User: A lone arginine sits among leucines, histidines and a tyrosine on the strands of this site, which belongs to a DUF1653 domain-containing protein from Bacillales.

Target: MRDLQFQIQQHSLYRHYKGKLYYVMGLAEHSETNELMVVYHALYGDNEMWVRPLEMFLSEVEESKENPTGQKYRFELVQ

Starting minibinder: GLVSPNTPMFVVPVKSAAQAARTRSLLRDAARFALVRELRFRNDVATLRMRSGNVVAVLLLMEGADEEEAEREARQ

Backbone model:
């Protein structure tokens, strides 16, 4: 899991490619597998806290997906 | 501050005052850290002045509210 962890800004807002907003708290390491997980809240609904493997969080939008925002990445930092 | 037509606005639906409060709390958490220089609430609109110099707006839209009207009011 070399340098990917530096591609996440902790305590920051990210836009999902479908337009929804999320608050990324930071990274957590899965204690059994050592996989890095992004910990984040939805800024809609019940503001649920979710985790997603870091590589999945940083992945590009698949070409087969509807992409209303036109983003290259599934989640993009709001800056 | 004025939310200009060029300022990106994220519409965040909320069902209740409790959800609005939780969303505001998450925005305040974000504002304590590196990318946000200043957070302001004006009614149902949060304006984030980013460290980059950009301004970003978040509209907390109560369920059932007219989205177009709320966005218009937010930009005044």
């Amino acid at each position: 899991m070399r340098d990917l962890q530096f591609q996440i800004q902790q305590h920051s807002l990210y836009r999902h490619y479908k337009g929804k907003l999320y608050y990324v708290m930071g990274l957590a390491e899965h204690s059994e597998t050592n996989e890095l997980m992004v910990v984040y809240h939805a800024l809609y609904g019940d503001n649920e806290m979710w985790v997603r493997p870091l590589e999945m969080f940083l992945s590009e939008v698949e070409e087969s997906k509807e992409n209303p925002t036109g983003q290259k990445y599934r989640f993009e930092l709001v800056q | 501050g004025l939310v200009s037509p060029n300022t990106p606005m994220f519409v965040v639906p909320v069902k209740s005052a409790a959800q609005a409060a939780r969303t505001r709390s998450l925005l305040r958490d974000a504002a304590r850290f590196a990318l946000v220089r200043e957070l302001r609430f004006r009614n149902d609109v949060a304006t984030l002045r980013m460290r980059s110099g950009n301004v970003v707006a978040v509209l907390l839209l109560m369920e059932g509210a007219d989205e177009e009207e709320a966005e218009r009011e937010a930009r005044q």

How do they meet?

Reply: All the structures and binding effects here come from computation rather than measurement. The binder's first strand sets F10 against target R15, L21 and V78. Its first helix covers target L13, Y23 and H41 and reaches the G45–N47 loop, while binder M50, S52 and N54 meet the target's terminal Q79.

User: What does T23V/L26M do?

Reply: It comes out ahead in the prediction and becomes the baseline. On the helix, V23 gives up threonine's hydrogen bond to target N47, which binder Q19 now bonds instead. M26 keeps target Y23 and H41, and binder K15 gains a salt bridge to target D46. Flexible methionine may fit those rings better, but the mutations aren't separated.

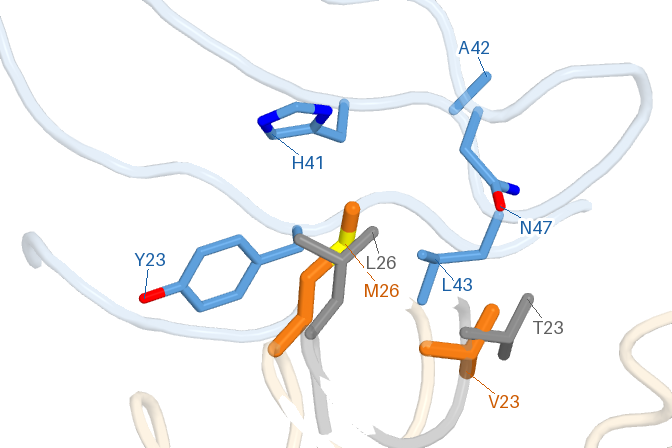
T23V/L26M near target Y23, H41, L43 and N47, with old side chains gray, new ones orange and target residues blue. Dashes in these pictures mark polar contacts in a single prediction; the discussion ignores those that don't recur across predictions.

User: And F10M/F33S?

Reply: This design comes out behind. Of the phenylalanine's target partners, M10 keeps only L21, and S33 on the second strand just grazes target H11. Both aromatic rings probably supplied useful packing surface.

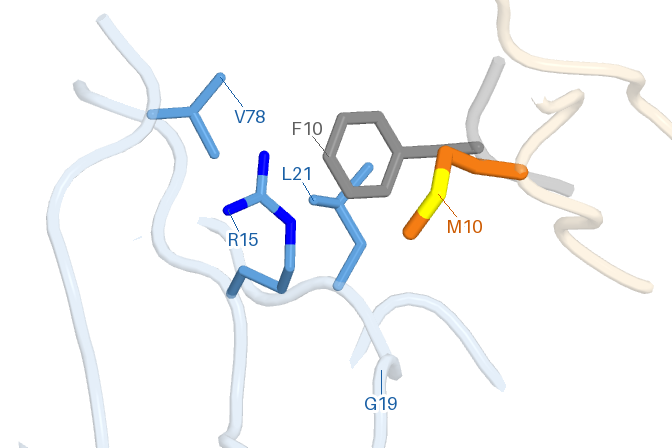
F10M beside target R15, L21 and V78.

User: What about M26L/L35F?

Reply: The prediction puts it behind the baseline. L26 regains target L43, and F35 on the second strand adds target Q79, while binder Q19 switches from target N47 to D46. The added contacts don't explain the setback.

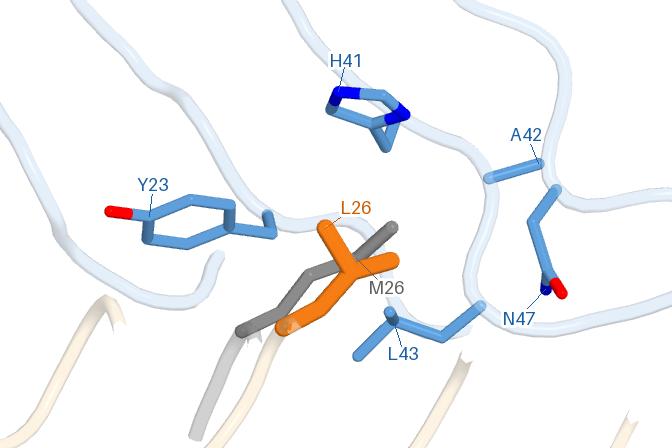
M26L among target Y23, H41 and L43.

User: How does F10V/A30L fare?

Reply: It falls far behind, with no reliable placement on the target. Valine may be too short to span target R15, L21 and V78, and leucine may crowd the helix where alanine lay near target H11 and Y23.

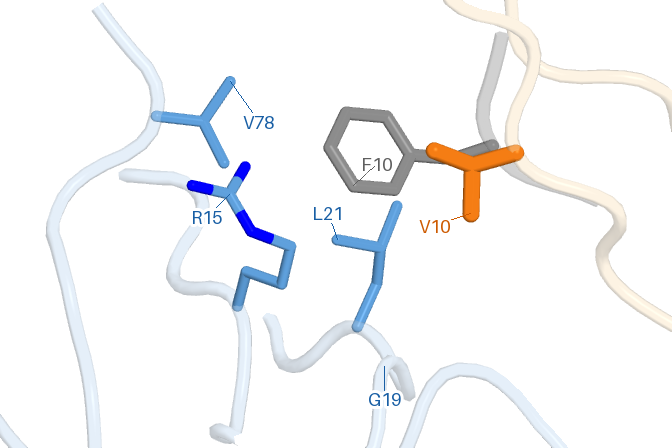
F10V with target R15, L21 and V78.

User: And V23T/F33S?

Reply: It comes out far behind in the prediction, and the binder sits differently. The restored threonine lies against target V78 instead of near N47, and S33 loses the ring's contact with target H11. The starting design also has T23, so threonine alone is unlikely to explain the shift.

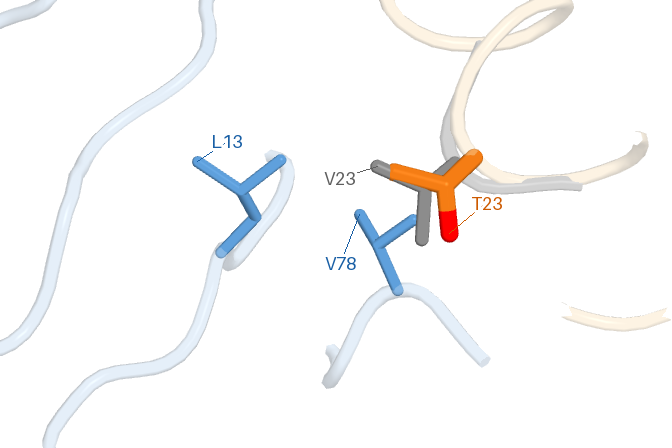
V23T near target L13 and V78, with the old binder laid onto the new pose.

User: What happens with P13V/R22H/L48I/S52N?

Reply: That combination lands behind. On the first strand, V13 trades proline's packing against target Y44 for a backbone hydrogen bond with target G45. H22 only brushes target H41 and N47, and I48 and N52 remain marginal contacts. No single cause stands out.

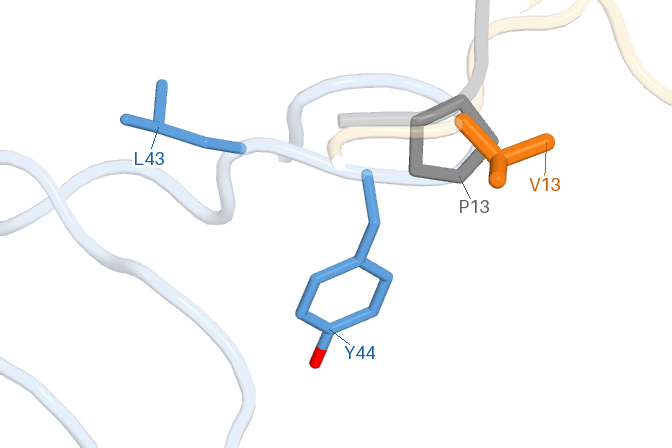
P13V beside target L43 and Y44.

User: What about D29F/N54Y?

Reply: The prediction places it far behind. F29 on the helix gains packing against target H11, but Y54 on the fourth strand loses asparagine's hydrogen bond to the backbone of target Q79. Binder F10 also leaves target V78. A small polar side chain may suit the target's chain end better than a bulky ring.

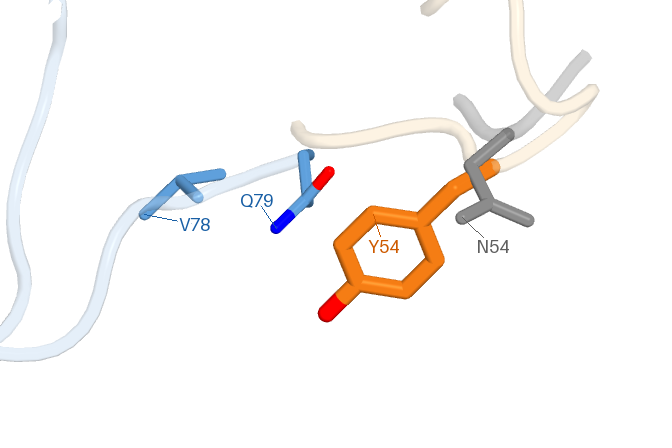
N54Y next to target V78 and Q79.

User: And F10M/R22Y/L27M/L48I?

Reply: This one comes out far behind, without a dependable pose. It alters both the F10 ring and binder L27, which rested on target L13. Disturbing two hydrophobic contacts could be the cost, though the other mutations may contribute.

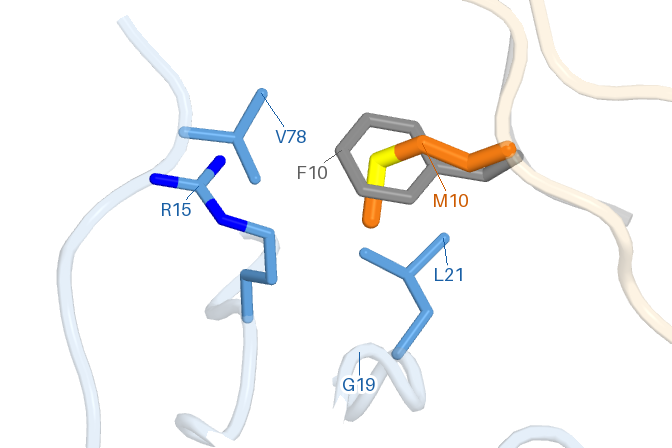
F10M near target R15, L21 and V78.

User: How about F10L/Q19E?

Reply: It trails far behind the baseline, and its position on the target is uncertain. Binder Q19 hydrogen-bonded to target N47 and the backbone of G45. Glutamate lacks the amide's donor and would bring negative charge near target D46, while leucine lacks the ring's flat face. Either could hurt.

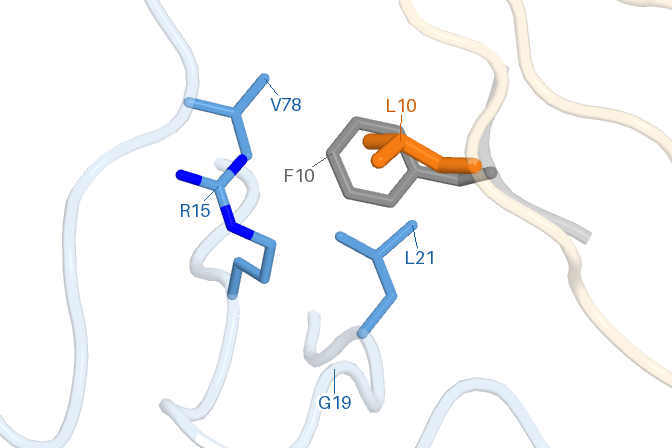
F10L alongside target R15, L21 and V78.

User: What does K15N/M26H do?

Reply: In the prediction it comes out far behind. Neutral N15, in a binder loop, loses the salt bridge to target D46. H26 still meets target Y23 and H41 and adds L43, but a rigid polar ring may suit that patch less than methionine does.

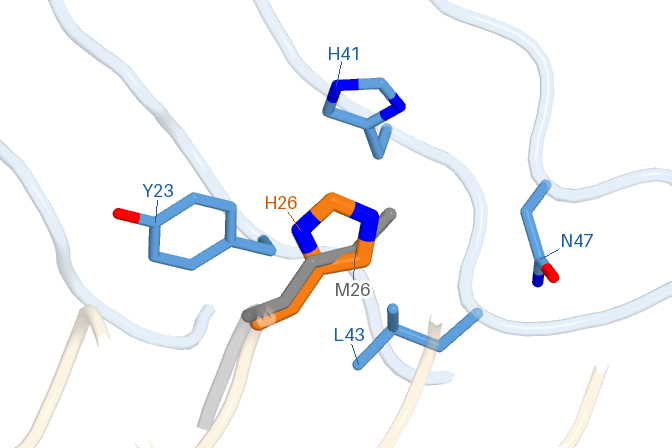
M26H among target Y23, H41, L43 and N47.

User: And P8E/V12I?

Reply: This design comes out ahead, and both mutations join the baseline. Where proline made no lasting contact, the loop's E8 forms a salt bridge with target R15. I12 keeps valine's contact with target L43, and binder R22 gains a hydrogen bond to target N47. Charge pairing and a larger hydrophobic side chain plausibly outweigh the losses, which include binder K15's salt bridge.

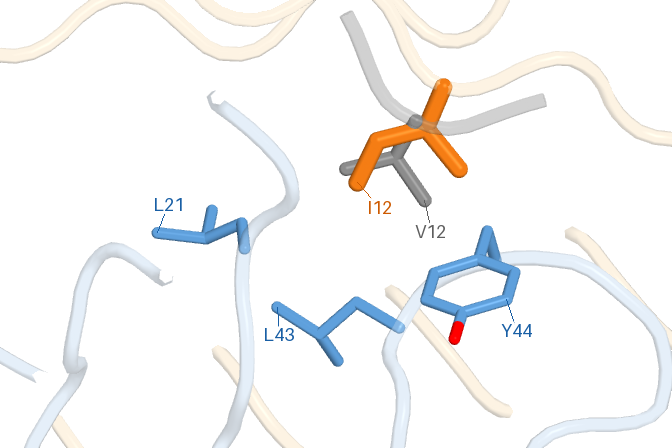
V12I beside target L21, L43 and Y44.

User: What about E8S/Q19D/A30S/L35M?

Reply: It drops far behind, with no trustworthy arrangement of the complex. S8 cannot form the salt bridge to target R15, D19 removes the amide that bonded target G45, and S30 would put a hydroxyl against target L13 and Y23. M35 replaces a leucine that met target Q9 and L77. Their effects can't be separated.

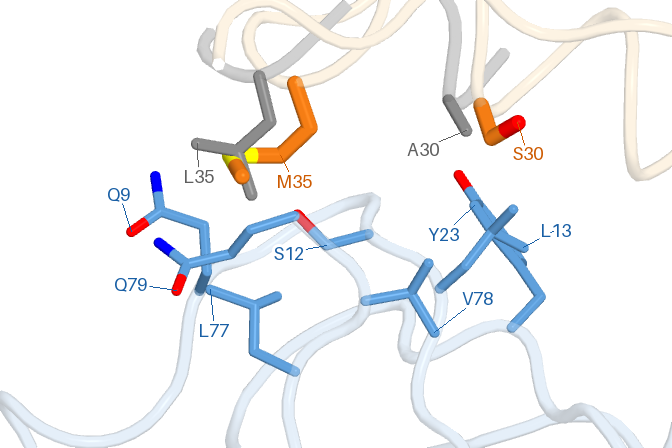
L35M and A30S with target Q9, L13, Y23 and L77.

User: How does F10Y/F33W fare?

Reply: The prediction leaves it far behind. Y10 keeps target R15 and L21 and adds a hydrogen bond to that arginine, while W33 stays on target H11. Binder V56 loses target V78. Larger rings may strain the fit, but the contacts hardly explain so large a drop.

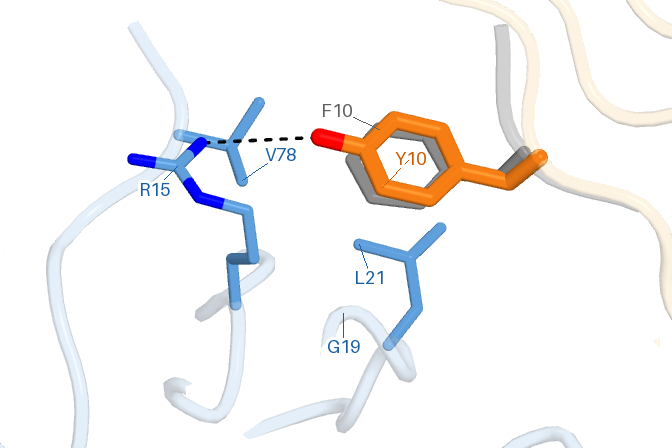
F10Y beside target R15, L21 and V78.

User: And A18K/D29R/L35E/F41G?

Reply: It comes out ahead in the prediction, and all four carry forward. On the helix, R29 lies against target Y23, which aspartate only skimmed, and arginine often packs well on aromatic rings. E35 gives up leucine's contacts with target Q9 and L77, while binder positions 18 and 41 have no steady contact before or after. Binder F10 regains target V78, and binder F33 leaves target H11. R29 is a plausible contributor, but no design isolates it.

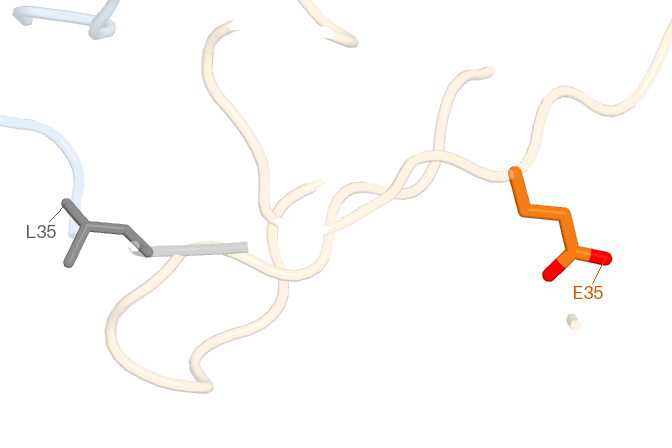
L35E with the old binder laid onto the new pose and no target residue close enough to draw.

User: What happens with L27I/S52V?

Reply: This pair comes out far behind. I27, branched closer to the helix backbone, loosens the contact with target L13. In the loop, V52 loses serine's hydrogen bond to the backbone of target Q79. Binder R29 and M50 also lose their packing, suggesting a poorer fit in both regions.

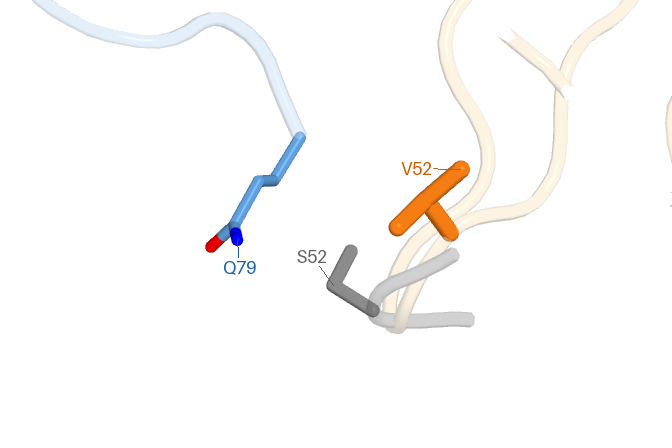
S52V next to target Q79.

User: And F10L/Q19L?

Reply: It ends up far behind in the prediction, with no convincing pose. L19's side chain cannot replace glutamine's hydrogen bond to target G45, and L10 probably covers target L21 and V78 less well than the ring.

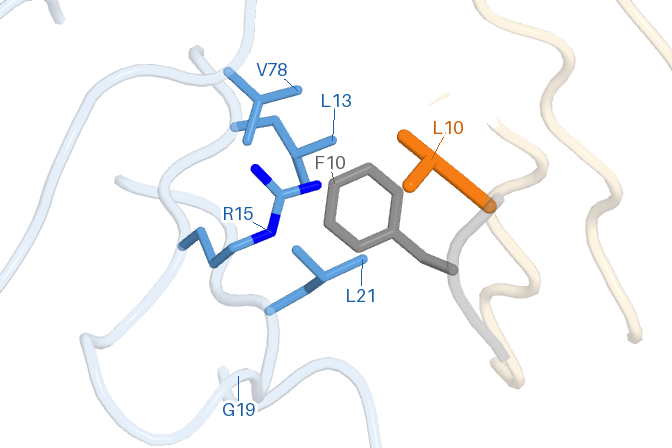
F10L with target L13, R15, L21 and V78.

User: Which design is best overall?

Reply: The one combining T23V/L26M, P8E/V12I and A18K/D29R/L35E/F41G. It comes out far ahead of the start in the prediction, with a confidently modelled interface.

Final design: GLVSPNTEMFVIPVKSAKQAARVRSMLRRAARFAEVRELRGRNDVATLRMRSGNVVAVLLLMEGADEEEAEREARQ

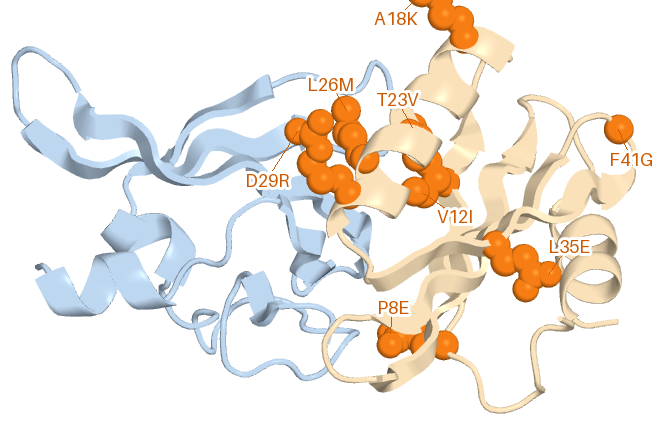
The whole final complex, with the target pale blue, the binder pale orange and side chains that differ from the start as orange spheres.

User: What does this target want from a binder?

Reply: The mutations come in groups, so preferences at single positions are inferences. Along the binder's first strand and the adjoining loops, the predictions favor glutamate at 8 for target R15, phenylalanine at 10 over target L21 and V78, isoleucine at 12 on target L43, and lysine at 15 for target D46.

On the helix, they favor glutamine at 19 to bond the backbone of target G45 and arginine at 22 for target N47. Binder M26, L27, R29 and a small A30 cover the target's L13, Y23 and H41 face. At target Q79, they favor packing from binder M50 and hydrogen bonds from the small polar S52 and N54.

They disfavor replacing binder F10, even with tyrosine, removing the amide at 19, or putting bulky or nonpolar side chains in place of those that bond the target's chain end. Extra contacts alone don't reliably improve predicted binding.